Nanobody substitutions against a bacterial pyridoxamine 5'-phosphate oxidase N-terminal domain-containing protein

A helix that mixes charged and small side chains poses an awkward chemical problem. Its charged groups are well hydrated, so a binder that covers them must replace the bonds they made to water, while its alanines offer little surface to hold. The site here was such a helix, together with neighbouring loops, on a bacterial pyridoxamine 5'-phosphate oxidase N-terminal domain-containing protein. No experimental measurements were used: all structures and binding effects were computational predictions.

Target sequence: MDDELPHWTHGTVCILATGGEGPHAIPVSTAVRTSETRIVLALGARRGSLRRLREDPRVALTVLAAGDVAFTAHGTAQVVADPLPGLDGVVGVEINVERVSSHKRPTFSIADGVAWGWADDEARERDAAVRSALLTL

Starting nanobody (VHH): QVQLVESGGGLVQPGGRLRLSCAASGFTSSIYASQWYRQSPGTERELVAAITISGKYSDYGDSVKGRFTISRDNAKTTVYLEMNSLKPEDTATYYCSALDERGQYWGRGTQVTVSS

The two are predicted to dock like this:
Amino acid sequence: MDDELPHWTHGTVCILATGGEGPHAIPVSTAVRTSETRIVLALGARRGSLRRLREDPRVALTVLAAGDVAFTAHGTAQVVADPLPGLDGVVGVEINVERVSSHKRPTFSIADGVAWGWADDEARERDAAVRSALLTL
Amino acid sequence: QVQLVESGGGLVQPGGRLRLSCAASGFTSSIYASQWYRQSPGTERELVAAITISGKYSDYGDSVKGRFTISRDNAKTTVYLEMNSLKPEDTATYYCSALDERGQYWGRGTQVTVSS
């Protein structure tokens, strides 16, 4: 077993990698660590990543964030809610973490993750609803 | 100075009812979501219920669904948790949380004890 699954703050931009007919990666901001071996996240129902992980469940999630957080979690993904409760068009995905690869090196540190924000209160409200639904899974 | 103050906790018998309240003050931005969490000693804090300011979205933890109801009084900036059919496993410190554009805020918590 590689390193333990690190913690990160909610809203951190992570990169979800999926396979299938070739490499595919998207940014996601909804990934939540629910245990040492479990991550849940939300995807729109029409996202190509969702189709790909249904065909080939092997995924990786890379996290670079403040506090010198730098790692990739490797595992298998499955749909665990379609839709997320109360959120039409949004699907809940669970990653069962099988291996964690640290990217930390003594020659650098990660000072910050991606800075971003929601455009308005309606978007913030919907984001809060997505996160609450994920925490019920 | 942002404040969230919980009230309504106490000792109650199994099968009983309680109503928790969370009064919010000192917010300079609009609160767009409110939540109730709970925590027992030796466990991680868990989401019990959540509601958005519009009322469009609400959610409940599986263990409380059908027994607890979250609601808001927008005029008073107060959030409630109606707890029915209480069980010993509902014993915990209950925390109110609110979200505005600056982040997430927490109350100090109120104790709920379900015991005969």

Residues are numbered sequentially along each chain, without an antibody numbering scheme. At the start, the binder's CDR1 and CDR2 loops lay against the target helix, framework residue L47 met the target's S132 and L135, and E101 in CDR3 formed a salt bridge with the target's R124. A script chose substitutions in the binder, and each design was built on and compared with the best so far, called the incumbent.

Design 1. T52->R changed a CDR2 threonine that packed against the target's E125. In the calculation, the substitution appeared to compromise binding severely. No reliable complex emerged, so there were no new contacts to inspect. Arginine beside glutamate is attractive on paper, but charges pair only when geometry allows, and this long side chain may not have fitted where a short one had sat.

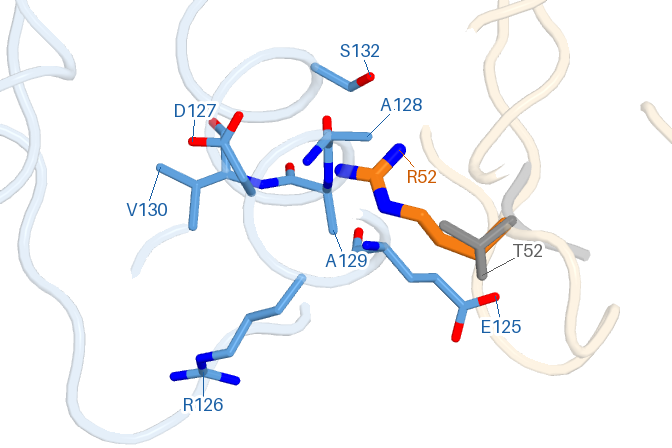
T52->R overlaid on the incumbent's pose near the target's E125, A128 and A129, with the old side chain gray, the new one orange and target residues blue. Dashes in these pictures mark polar contacts in a single prediction; the text goes by what most predictions agree on, which may be fewer bonds.

Design 2. A33->M lengthened a CDR1 alanine that only grazed the target's A128. Grafting it onto the incumbent greatly loosened the predicted grip, and the binder could not be placed with confidence. A light contact does not always mean that there is space to fill, and methionine may have held the loop away from the helix.

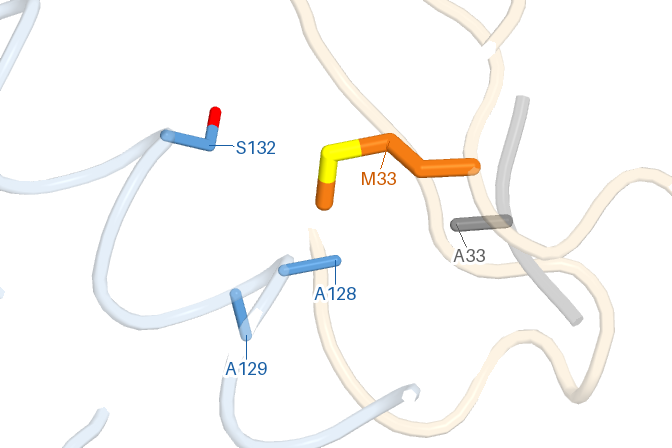
A33->M beside the target's A128, A129 and S132.

Design 3. A33->V made a smaller addition to the same alanine at the edge of the target's A128. Here predicted binding suffered badly, again without a trustworthy pose. Valine adds only two carbons, but it branches next to the backbone. Together with methionine, it suggested that this position had little room for extra hydrophobic bulk.

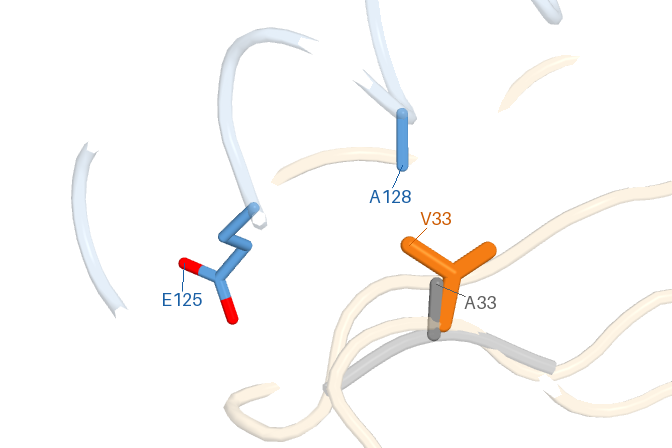
A33->V overlaid on the incumbent's pose, with the target's E125 and A128.

Design 4. T52->K put a different positive side chain in place of the threonine resting on the target's E125. After this substitution, the binder showed a large loss in predicted affinity relative to the incumbent, and its placement was uncertain. Lysine is slimmer than arginine but still long, so length may have mattered more than any attraction to the glutamate.

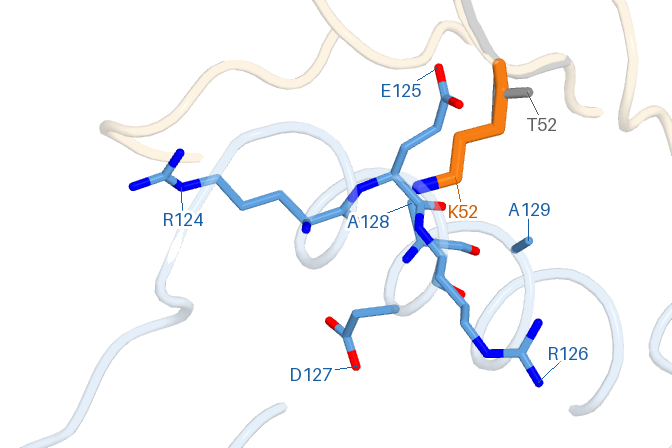
T52->K overlaid on the incumbent's pose, along the target's R124 through A129.

Design 5. Y32->W + Y57->G replaced two binder tyrosines. Y32 in CDR1 had packed against the target's R124, E125 and A128, and Y57 in CDR2 against its L87 and A129. By the calculation, the pair appeared to weaken binding sharply, leaving no dependable model of the complex. Tryptophan could have crowded the interface, while glycine removed a ring and may have made CDR2 more flexible. Their effects could not be separated.

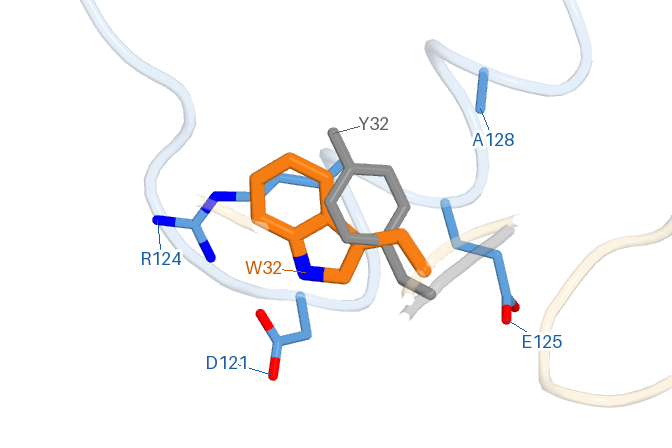
Y32->W overlaid on the incumbent's pose, with the target's D121, R124, E125 and A128.

Design 6. I53->Y + D59->R altered two CDR2 residues: I53 had brushed the target's E125, and D59 had packed against its S132. Adding both to the incumbent improved the predicted grip, and this design became the new incumbent. Y53 still only brushed E125, whereas R59 reached the target's loop residue P85 and hydrogen-bonded to its T136. The binder also shifted. Its Y32 left the target's R124, packed against R131 and hydrogen-bonded to H10, its Q35 bonded to the backbone of the target's S132, and its L47 lost both original contacts. Arginine's reach offered a plausible explanation, although neither substitution was tested alone.

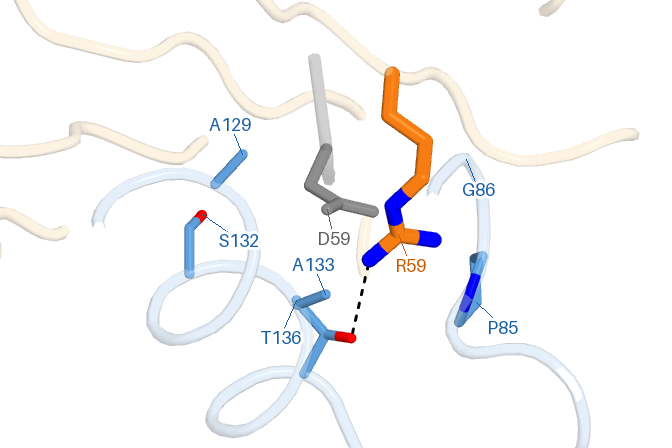
D59->R among the target's P85, G86, S132, A133 and T136.

Design 7. T52->Y replaced a threonine that now hydrogen-bonded to the target's E125 and packed against its A128 and A129. Predicted binding suffered heavily, and no convincing pose was found. Tyrosine retains a hydroxyl but carries it much farther from the backbone. Arginine, lysine and tyrosine all exceed threonine in size, so a close fit against the helix was the simplest explanation for all three results.

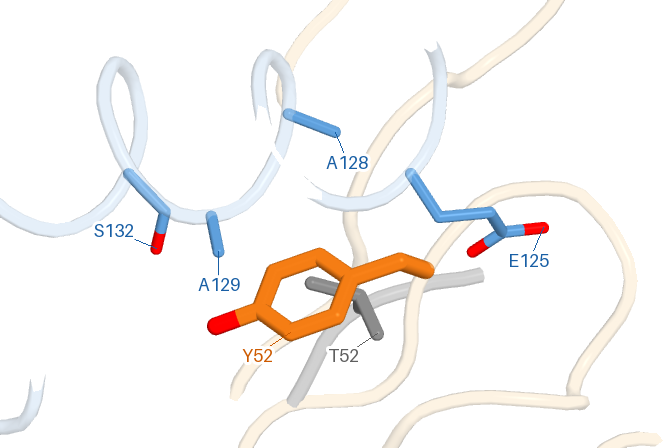
T52->Y facing the target's E125, A128, A129 and S132.

Design 8. G103->Y added a ring to a CDR3 glycine that had only glanced the target's H10. The result was a large loss in predicted affinity. Y103 found no lasting contact with the target, and the hydrogen bonds from binder Y32, Q35 and R59 to target H10, S132 and T136 disappeared. New contacts with the target's R124 and R131 apparently did not compensate. Glycine permits backbone angles that other residues disfavor, so replacing it may have reshaped the loop.

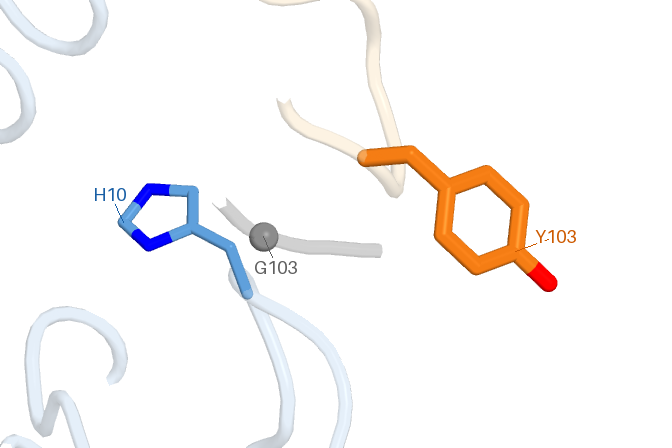
G103->Y near the target's H10.

Design 9. Y57->L exchanged a ring that lay across the target's E125, R126 and A129 for a branched aliphatic side chain. According to the calculation, this appeared to compromise binding. L57 kept only the contact with E125. A flat ring can cover the carbon-rich stems of charged side chains and a nearby alanine together, and leucine probably lacked the breadth to do so.

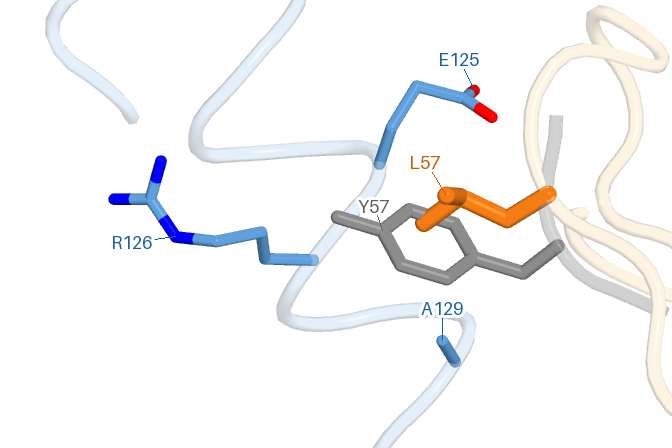
Y57->L against the target's E125, R126 and A129.

Design 10. Q35->H replaced a CDR1 glutamine that hydrogen-bonded to both the backbone and the side chain of the target's S132. Grafting it onto the incumbent tightened the predicted grip, and it was carried forward. H35 kept a hydrogen bond to S132 while packing against that residue and the target's L135. Binder A33 also came to rest on S132, although binder L99 lost its contact there and binder T52 lost its bond to the target's E125. Histidine probably suited this spot because its ring offers both polar atoms for the serine and a packing surface for the leucine.

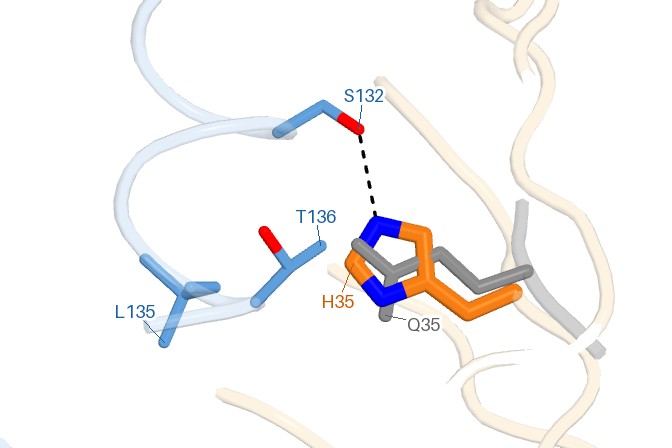
Q35->H beside the target's S132, L135 and T136.

Design 11. A33->S + R59->I changed the alanine resting on the target's S132 and the arginine spanning its P85 and T136. With this pair, predicted binding suffered. S33 made only a faint contact with the target's A128, while I59 packed against its S132 and A133. The binder shifted: Y32 left the target's H10, A128 and R131 for R124, and binder L47 returned to the target's S132. This partly resembled the starting arrangement. Losing the arginine's hydrogen bond may have allowed the movement, but the serine could also have contributed.

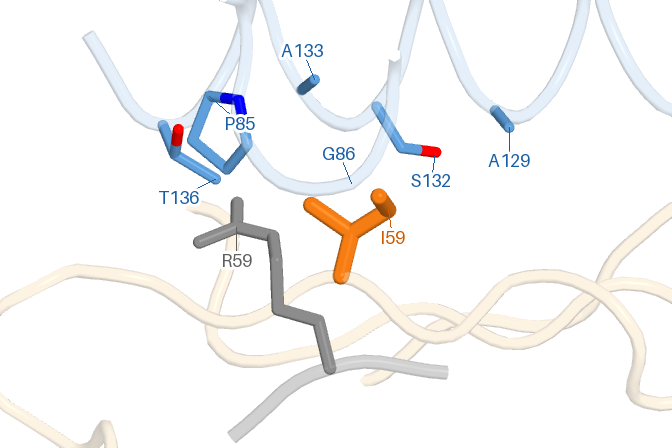
R59->I among the target's P85, A129, S132, A133 and T136.

Design 12. L99->R placed a charge where a CDR3 leucine had packed against the target's L135. Afterward, the binder showed a steep drop in predicted affinity and had no well-defined position on the target. The substitution probably spoiled a hydrophobic pairing and brought a group that is costly to strip of water into a nonpolar spot.

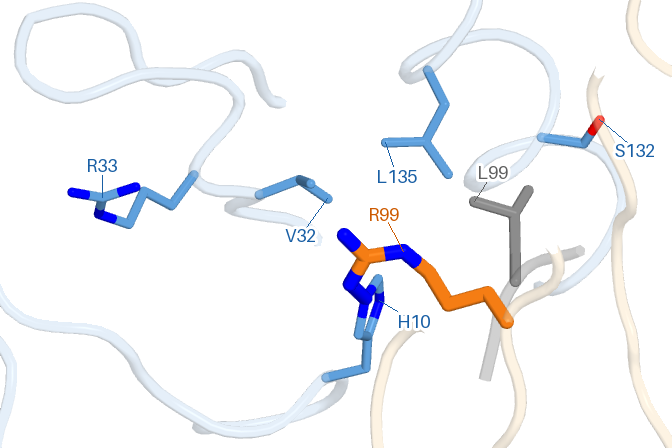
L99->R with the target's H10, V32, R33, S132 and L135.

Design 13. R59->I + E101->S replaced the arginine contacting the target's P85 and T136, along with a CDR3 glutamate whose backbone hydrogen-bonded to the backbone of the target's H10. In the model, the pair appeared to weaken binding. I59 settled on the target's A129, S132 and A133, and S101 held no persistent contact. Binder Y32 and L47 moved as in design 11. The repeated shift pointed toward the shared R59->I substitution, without isolating its effect.

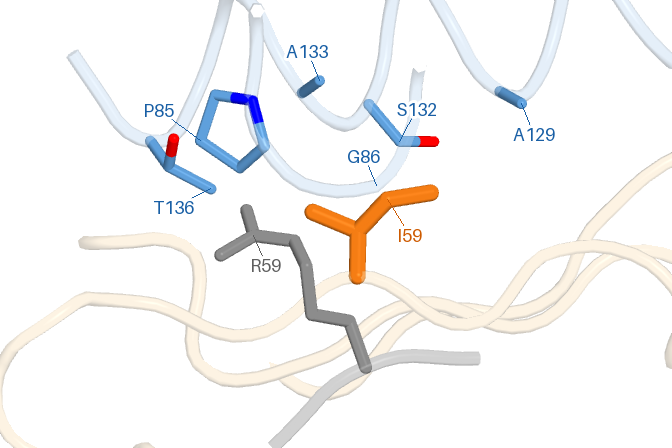
R59->I with the target's P85, G86, A129, S132, A133 and T136.

Design 14. Y32->T + G103->P changed the tyrosine that bonded to the target's H10 and packed against its A128 and R131, plus the glycine at the edge of H10. Bringing both into the incumbent greatly loosened the predicted grip. T32 merely skimmed A128, and P103 made no stable contact. Binder D100 lost its backbone bond to H10 and binder Y37 its bond to the backbone of the target's L135, although CDR2 gained bonds to the target's E125. Threonine was probably too short to stand in for tyrosine, and proline may have distorted CDR3; either could explain the loss.

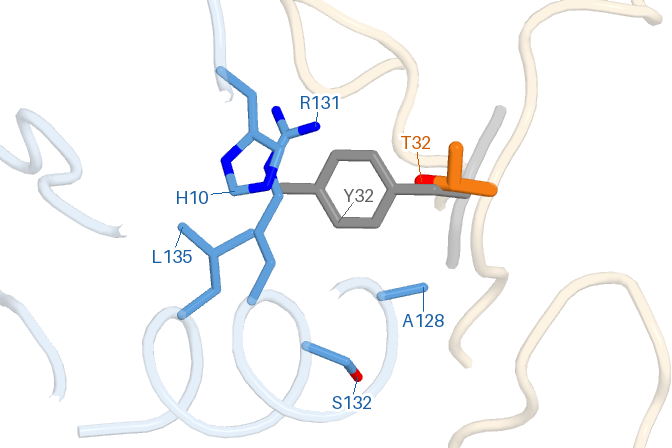
Y32->T near the target's H10, A128 and R131.

Design 15. R59->W substituted a rigid double ring for the arginine that packed against the target's P85 and bonded to its T136. Predicted binding suffered severely, and no credible pose remained. Aromatic rings often pack well on proline, but tryptophan, like isoleucine, probably could not reproduce arginine's combination of flexible reach and a hydrogen-bonding tip.

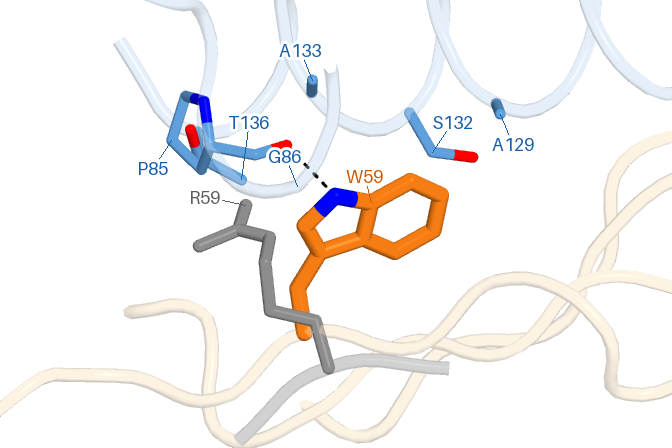
R59->W near the target's P85, G86, A133 and T136.

Design 16. Y57->F removed only the hydroxyl from the ring covering the target's E125, R126 and A129. After this substitution, predicted affinity was about level with that of the incumbent, which kept its place and its tyrosine. F57 preserved all the same packing. Set beside the leucine result, this suggested that the ring did the useful work and the hydroxyl was dispensable at this stage.

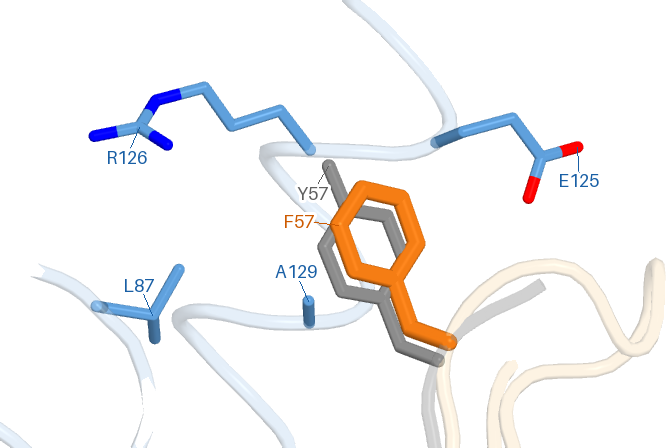
Y57->F with the target's L87, E125, R126 and A129.

Design 17. S54->L enlarged a CDR2 serine that packed against the target's E125. Per the calculation, the substitution appeared to boost binding, and this design became the incumbent. L54 packed against the target's D121 as well as E125, and the backbones of binder L54 and Y53 and the side chain of T52 all gained hydrogen bonds to E125. Binder Y32 added packing on the target's H10, while A33, H35 and Y37 lost some contacts around the target's S132 and L135. Leucine may have covered the carbon portions of the acidic side chains while settling the loop so that its polar groups met the glutamate.

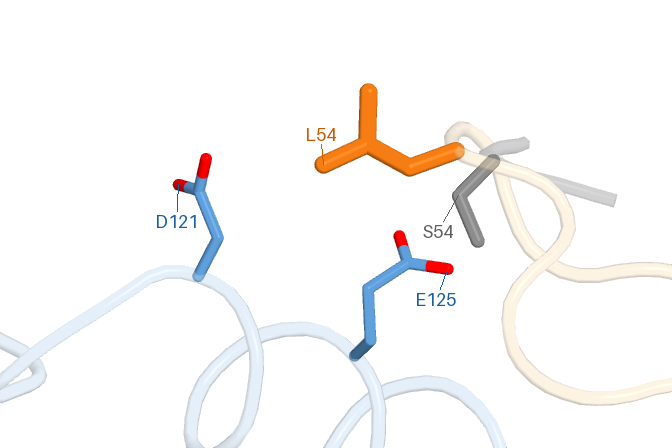
S54->L beside the target's D121 and E125.

Design 17 was the best overall, carrying Q35->H + I53->Y + S54->L + D59->R. It was predicted to bind far better than the starting nanobody, and its interface was modelled with confidence.

Final sequence: QVQLVESGGGLVQPGGRLRLSCAASGFTSSIYASHWYRQSPGTERELVAAITYLGKYSRYGDSVKGRFTISRDNAKTTVYLEMNSLKPEDTATYYCSALDERGQYWGRGTQVTVSS

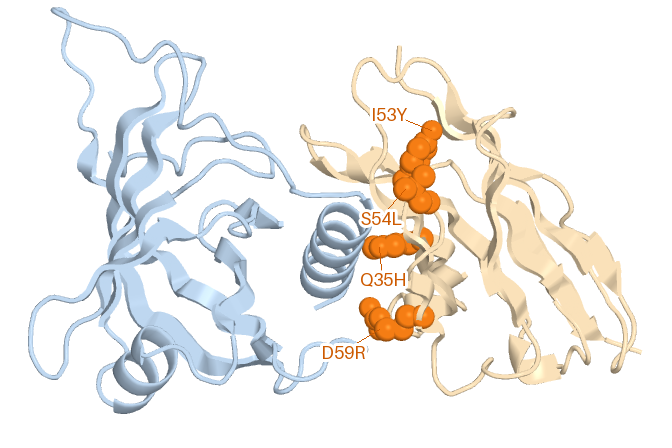
The whole final complex, with the target pale blue, the binder pale orange and the side chains that differ from the start shown as orange spheres.

Taken together, the predictions favored a CDR2 loop fitted closely around the target's E125, with hydrogen bonds from binder T52 and the backbone of residues 53 through 56. They favored a short threonine at binder position 52, leucine at 54 reaching the target's D121, and an aromatic ring at 57 across its E125, R126 and A129. Farther along the helix, they favored histidine at binder position 35 for the target's S132, leucine at 99 for its L135, and arginine at 59 to span its P85 and T136. The target's H10 was held by binder Y32 and the backbone of binder D100 and E101.

The predictions disfavored long or bulky side chains at binder position 52, even positive ones near the target's glutamate, and larger hydrophobic residues at 33. They also argued against arginine at 99, tryptophan at 59 and leucine at 57. Keeping Y32 and G103 was the safer course, although Y32 was only ever changed alongside another residue.